Residue replacements in a minibinder against SecB

The target is the protein-export protein SecB from Anaplasma marginale.

Target sequence: MRYCRLGVSSMRPKLKVRGQYIKDLSFENPNSPKVFLMISKSPPEISISVNVSSASLPVKPTEGEQAAADLYEVTLQVNIESVVEKVPAFLCELKYCGVFSLEEKAEEQVVKEALLITAPGVLFPFVREVIAKMTASAGFPPLMLDVIDFEAMYASQLGGDDGKNKQANKSGGAA

Starting binder sequence: QRRRSSIVKNADTGQWSMAFVLRGRQGDIELEAEPVPPLSPDEQSAQRRRRLERRAERRRARQ

In silico complex, binder last:
Amino acid sequence: MRYCRLGVSSMRPKLKVRGQYIKDLSFENPNSPKVFLMISKSPPEISISVNVSSASLPVKPTEGEQAAADLYEVTLQVNIESVVEKVPAFLCELKYCGVFSLEEKAEEQVVKEALLITAPGVLFPFVREVIAKMTASAGFPPLMLDVIDFEAMYASQLGGDDGKNKQANKSGGAA
Amino acid sequence: QRRRSSIVKNADTGQWSMAFVLRGRQGDIELEAEPVPPLSPDEQSAQRRRRLERRAERRRARQ
């Protein structure tokens, strides 16, 4: 085992993909056709905002049945601004979602990692394809997003959140 | 220098989120990644309203 978080070994439950879909997609090309000449002379500056979020989905047992698994909707919201010499080239807003089930109950920390690392890792290749096709179809050089290591992103964002930053953490998310 | 975690539990849904921004020039080998606070529900709604207003403005400009 090459990975050990905070010196504690953890068991990660299996996620199953139950479905995936575009919840919302917006693309704006406000300065065409003039902006295309500008792009031919200078590569655009891009800013890509990625927001990973989850929502627990209600599971109602059928009469006489127990819920089979916990369900979550994980959303990758990706907003892209492309700018050439201070002129907006395009704006793209994408909400890409997956519904995931956990096959067994797991501790909150394990669930958190599954939803913020594993699930977005599963979804991001599809986001890359949507963005590449959308930008190319719109007449821009295709924006080819690279892979994102969501485990590394998760690790780089750790602070005292799970350490119960009680006094400093009044605003930070104790429920 | 201490850093606050940018991983947030949403007070309304009880669910986790995190966010980051990638910046650079298109075609560069790697974009610079920076953790940022996740969007709150209010901020998400504001983004949707701004999008709708841009579309309305463009419709008026065509007339």

The structures and binding effects described here, however plausible, are computed predictions and have not been measured.

The first trial makes Gln15Leu, Leu39Lys and Arg51Val in the starting binder, the initial baseline, and predicted affinity is retained. On the binder's second strand, Leu15 exchanges target Ser56 for Tyr72 and Leu115. Loop residue 39 loses its backbone hydrogen bond to target Asn51, and helix residue 51 loses its salt bridges to target Asp24 and Glu93. The new hydrophobic contact may offset these losses. The replacements are not kept.

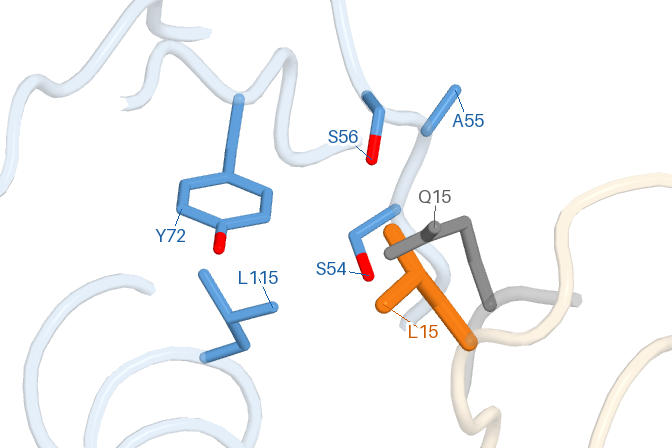
Gln15Leu beside target Ser54, Ala55, Ser56, Tyr72 and Leu115, with the old side chain gray, the new one orange and target residues blue. Only one of the repeated predictions is pictured each time, with dashes for its possible hydrogen bonds; the text follows the consensus of the predictions, so the two can differ.

Lys9His, Leu22Thr and Arg55His together are a predicted setback. In the baseline, Lys9 on the first strand pairs with target Glu108, the Leu22 backbone bonds to target Ile48, and Arg55 on the helix bonds to target Ser26. The variant cannot be placed reliably on the target, so the cause is unresolved, and it is discarded.

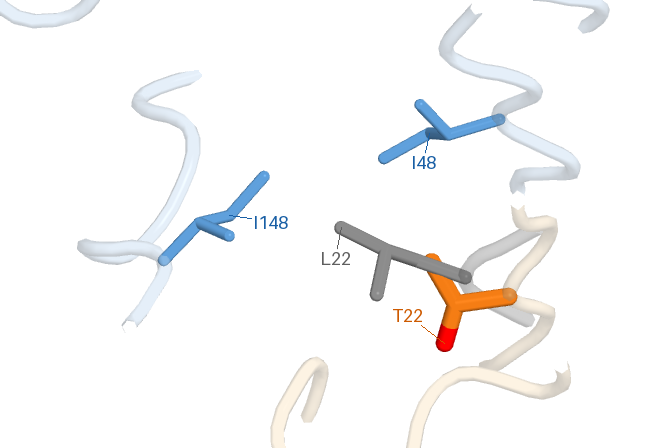
Leu22Thr near target Ile48 and Ile148.

Following Leu22Met and Gln44Asp, the binder is predicted to bind about as strongly as before. Met22 preserves the strand pairing and adds side-chain contact with target Ile48 and Ile148. On the helix, Asp44 gains a hydrogen bond to target Gln77 and a salt bridge to target Lys95. These additions bring no clear benefit, and the baseline stands.

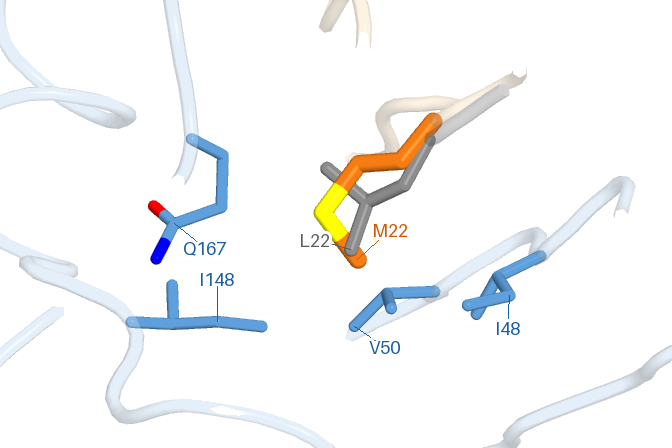
Leu22Met with target Ile48, Val50 and Ile148.

If Ser17Phe is introduced, binding is expected to weaken. Both side chains rest against target Ser53 from the second strand, so the ring finds no new partner. On the binder's helix, Arg54 loses target Glu28 and Leu91, while Arg48 gains a salt bridge to target Asp24. The local contacts do not explain the decline. Ser17 stays.

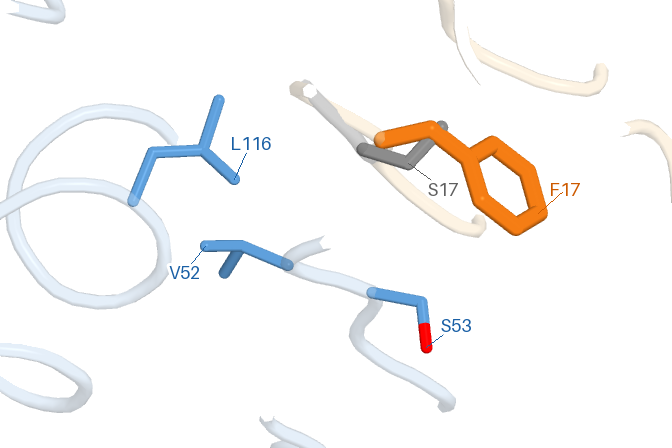
Ser17Phe near target Val52, Ser53 and Leu116.

With Arg3Gln, Phe20Ile and Leu22Met, predicted affinity falls below the baseline. On the second strand, Ile20 keeps target Val50 and Met153 but no longer reaches Ile148 and Phe150. Binder residue 3 has no stable contact in either form, and Met22 sits as it did in the earlier neutral trial. Loss of the aromatic ring is thus the likeliest cause, though it is not isolated. The set is dropped.

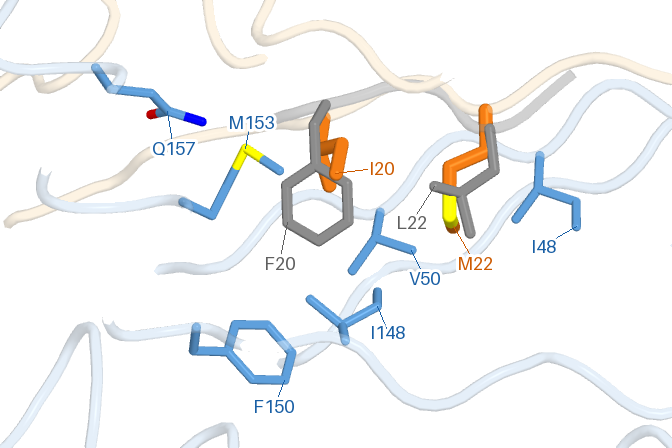
Phe20Ile and Leu22Met among target Ile48, Val50, Ile148, Phe150 and Met153.

Ala19Asp is a computed setback. Ala19, on the second strand, lies against target Asn51 and bonds through its backbone to target Gln157, whereas the aspartate variant yields no dependable bound structure. A charge may be hard to accommodate in this space, and alanine remains.

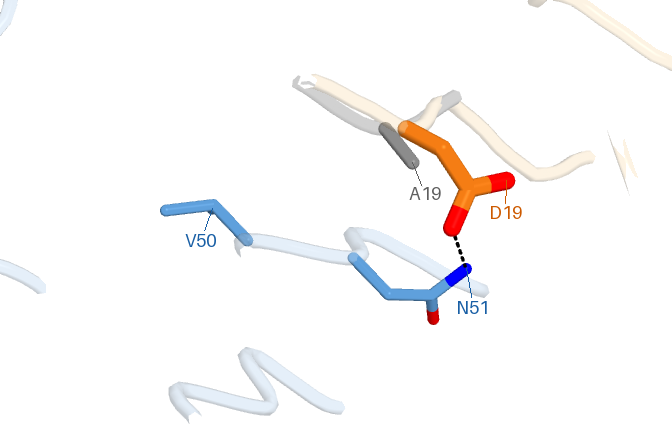
Ala19Asp beside target Val50 and Asn51.

After Gln47His, modelled binding is about as strong as before. This helix position gives up hydrogen bonds to target Gln77 and Asn79 for glancing contact, suggesting that those bonds contribute little. The baseline is unchanged.

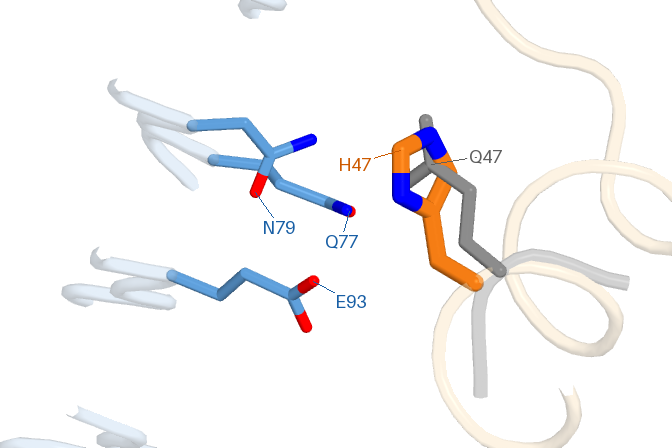
Gln47His facing target Gln77, Asn79 and Glu93.

If Leu31Phe is introduced, binding is predicted to improve. Leu31, on the third strand, only grazes target Ile48. Phenylalanine packs against target Ile46, Ile48 and Asn169, and its backbone bonds to target Gln167. The larger ring probably covers hydrophobic surface that leucine leaves exposed. This variant becomes the baseline.

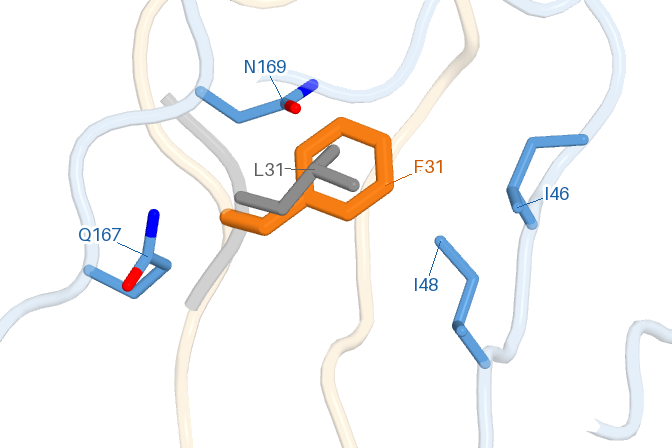
Leu31Phe with target Ile46, Ile48, Gln167 and Asn169.

With Met18Trp and Ile29Ser, predicted affinity improves over the new baseline. On the second strand, Trp18 keeps methionine's contacts with target Val52, Leu116, Tyr154 and Gln157, adds target Phe150 and Met153, and hydrogen bonds to the Leu116 backbone. Loop residue 29 loses its backbone bond to target Asn169. The indole, a broad ring with a hydrogen-bond donor, plausibly suits this largely hydrophobic pocket, although neither replacement is tested alone. Both are carried forward.

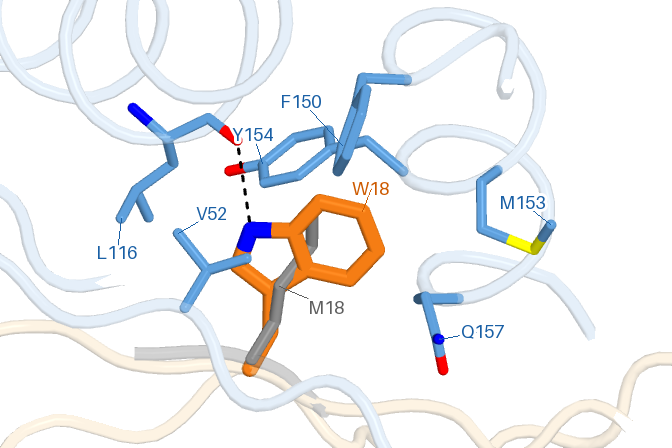
Met18Trp among target Val52, Leu116, Phe150, Met153, Tyr154 and Gln157.

Gln15Ile is a neutral change in predicted binding. Isoleucine keeps contact with target Ala55, loses target Ser54 and finds no additional hydrophobic partner. It is not adopted.

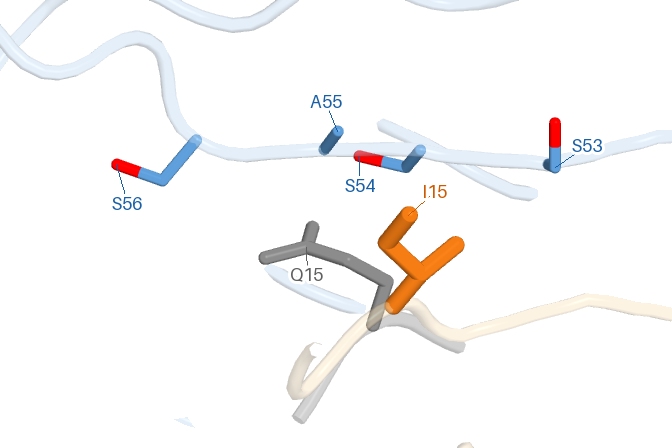
Gln15Ile alongside target Ser53, Ser54, Ala55 and Ser56.

Following Ile7Val, the binder is expected to hold the target about as well as before. The shorter loop side chain still meets target Tyr154 but loses Gln157 and Leu158, so that extra reach appears dispensable. The baseline keeps Ile7.

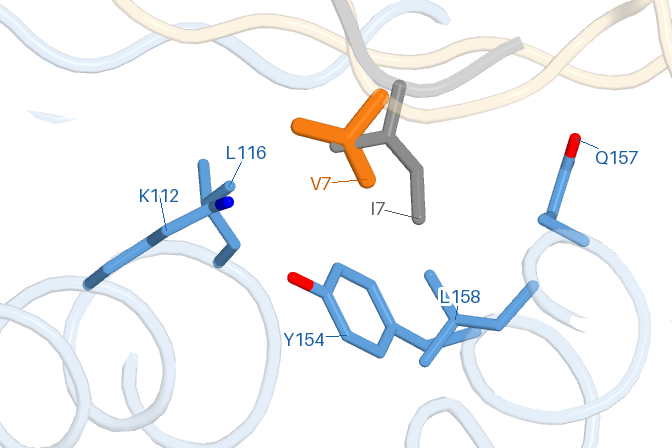
Ile7Val near target Tyr154, Gln157 and Leu158.

If Ser5Ala, Ser6Gly and Glu30Ala are introduced together, predicted binding improves. In the N-terminal loop, Gly6 forms a backbone hydrogen bond to target Gln157, which Ser6 only brushes in the baseline. Binder residue 5 stays in marginal contact, and residue 30 on the third strand has no lasting partner before or after. Glycine's flexibility may let the loop settle against the target, but the contributions cannot be separated. All three enter the baseline.

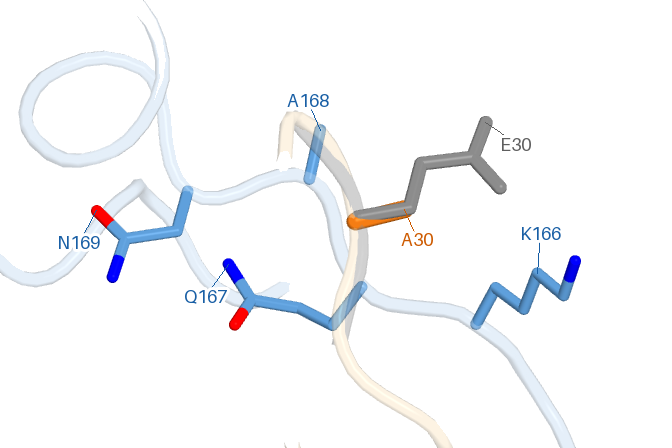
Glu30Ala with target Lys166, Gln167, Ala168 and Asn169.

With Gln15Glu, Asp28Glu and Ser40Thr, computed affinity stays near the baseline. Glu15 retains target Ala55 but not Ser54. In the binder's loops, residue 28 only skims the target and residue 40 makes no steady contact, with either side chain. These positions seem peripheral, and the set is not kept.

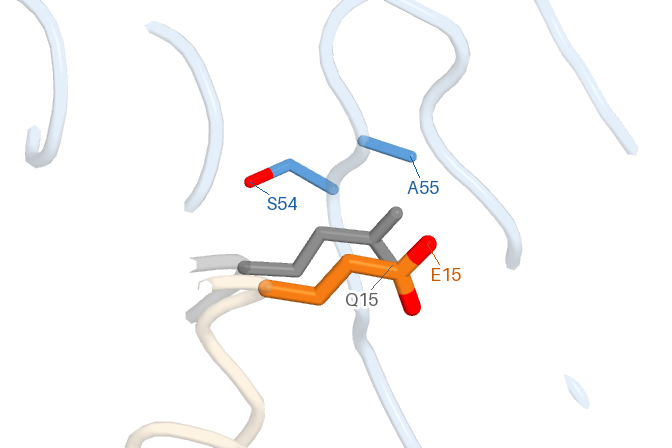
Gln15Glu beside target Ser54 and Ala55.

Ala19Phe is a large predicted setback. Phe19 still touches target Asn51, but its backbone bond to target Gln157 is gone and the binder shifts position. Binder Pro35, Leu39 and Gln47 lose interactions with target Gln157, Asn51 and Gln77, respectively. Together with Ala19Asp, this suggests that the site suits a small, uncharged side chain. Ala19 is retained.

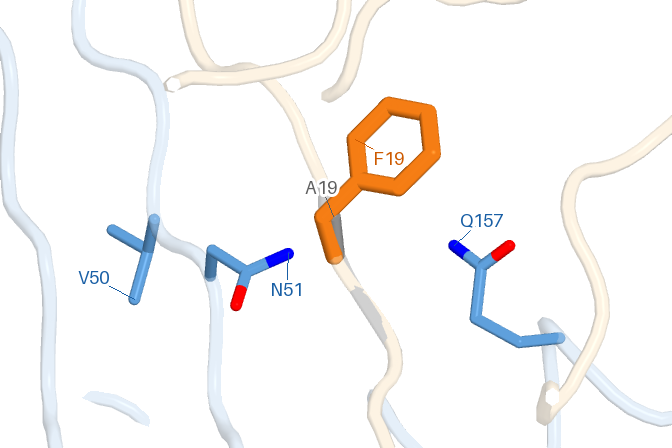
Ala19Phe near target Val50, Asn51 and Gln157.

Following Arg25Tyr and Arg54Ala, the binder is predicted to bind more weakly. At the end of the second strand, Tyr25 keeps target Glu45 and adds Pro43. On the helix, Ala54 gives up arginine's salt bridges to target Glu28 and Glu93 and its contact with target Leu91. The lost charge pairing is a plausible cause, though a cost from tyrosine cannot be excluded. Neither is kept.

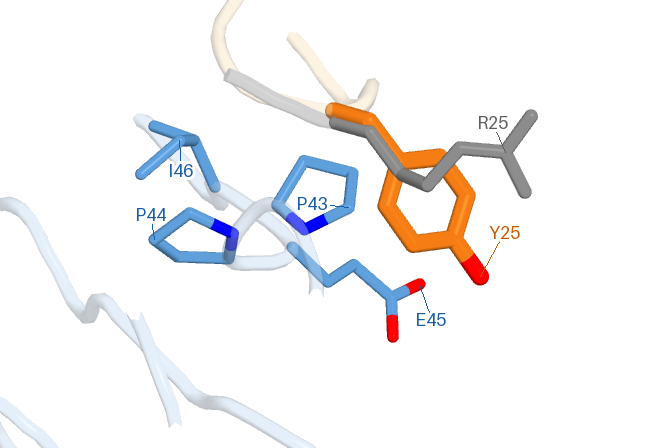
Arg25Tyr with target Pro43, Pro44, Glu45 and Ile46.

If Arg25Tyr is instead combined with Gln47Glu and Arg54Glu, binding is again expected to weaken. Tyr25 makes the same contacts, neither glutamate engages the target steadily, and binder Arg51 loses target Asp24 and Ser26, although binder Arg48 picks up Asp24. The target's acidic patch probably repels the new negative charges. Because both trials include Tyr25, its role remains uncertain. The baseline stands.

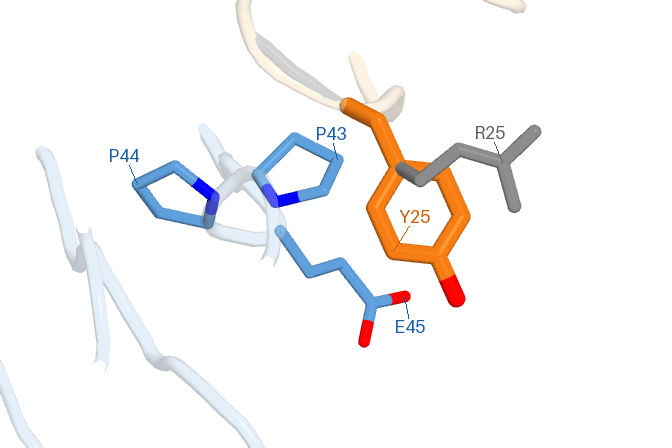
Arg25Tyr beside target Pro43, Pro44 and Glu45.

With Gln26His, predicted affinity is retained. In the loop after the second strand, histidine reproduces glutamine's hydrogen bonds to the backbone of target Pro44, Pro141 and Pro142 and its packing against target Ile46 and Leu143. Added packing against target Pro44 and Pro141 gives no clear advantage, so Gln26 stays.

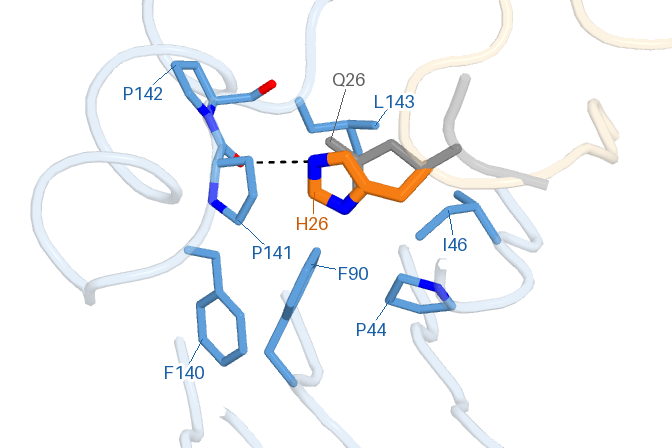
Gln26His among target Pro44, Ile46, Pro141, Pro142 and Leu143.

The best design overall carries Ser5Ala, Ser6Gly, Met18Trp, Ile29Ser, Glu30Ala and Leu31Phe. It is predicted to bind far better than the starting design, and its interface is modelled with confidence.

Final binder sequence: QRRRAGIVKNADTGQWSWAFVLRGRQGDSAFEAEPVPPLSPDEQSAQRRRRLERRAERRRARQ

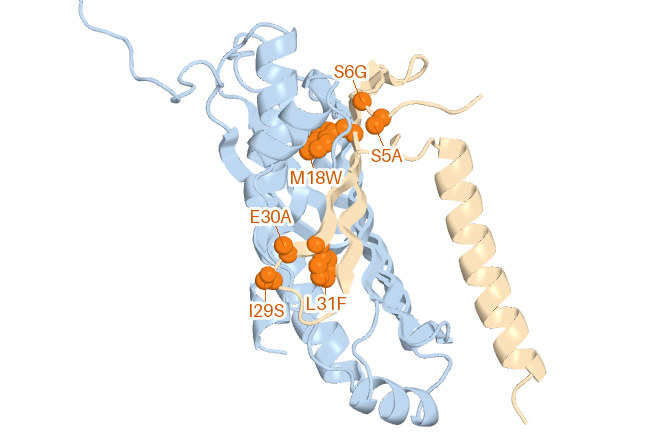
The whole final complex, with the target pale blue, the binder pale orange and the side chains that differ from the start as orange spheres.

The predictions favor a binder whose residues 16 to 26 pair, backbone to backbone, with the target from Ser54 to Pro44, while aromatic side chains cover the adjoining hydrophobic surface. Phe31 against target Ile46 and Ile48 has the most direct support. Combined replacements also point to Trp18 between target Leu116 and Phe150, Phe20 against target Ile148 and Phe150, and possibly a flexible Gly6 near target Gln157. Binder position 26 accepts glutamine or histidine, both able to bond to the target backbone. On the helix, the predictions favor positive charge facing target Glu28 and Glu93, most likely Arg54, while Arg51 is replaceable in at least one combination.

Binder position 15 tolerates varied chemistry, and added contacts at positions 22 and 44 bring no evident gain. The changes to avoid, on these predictions, are bulk or negative charge at binder position 19, phenylalanine at 17 and, less certainly, a smaller side chain at 20 or acidic residues at 47 and 54.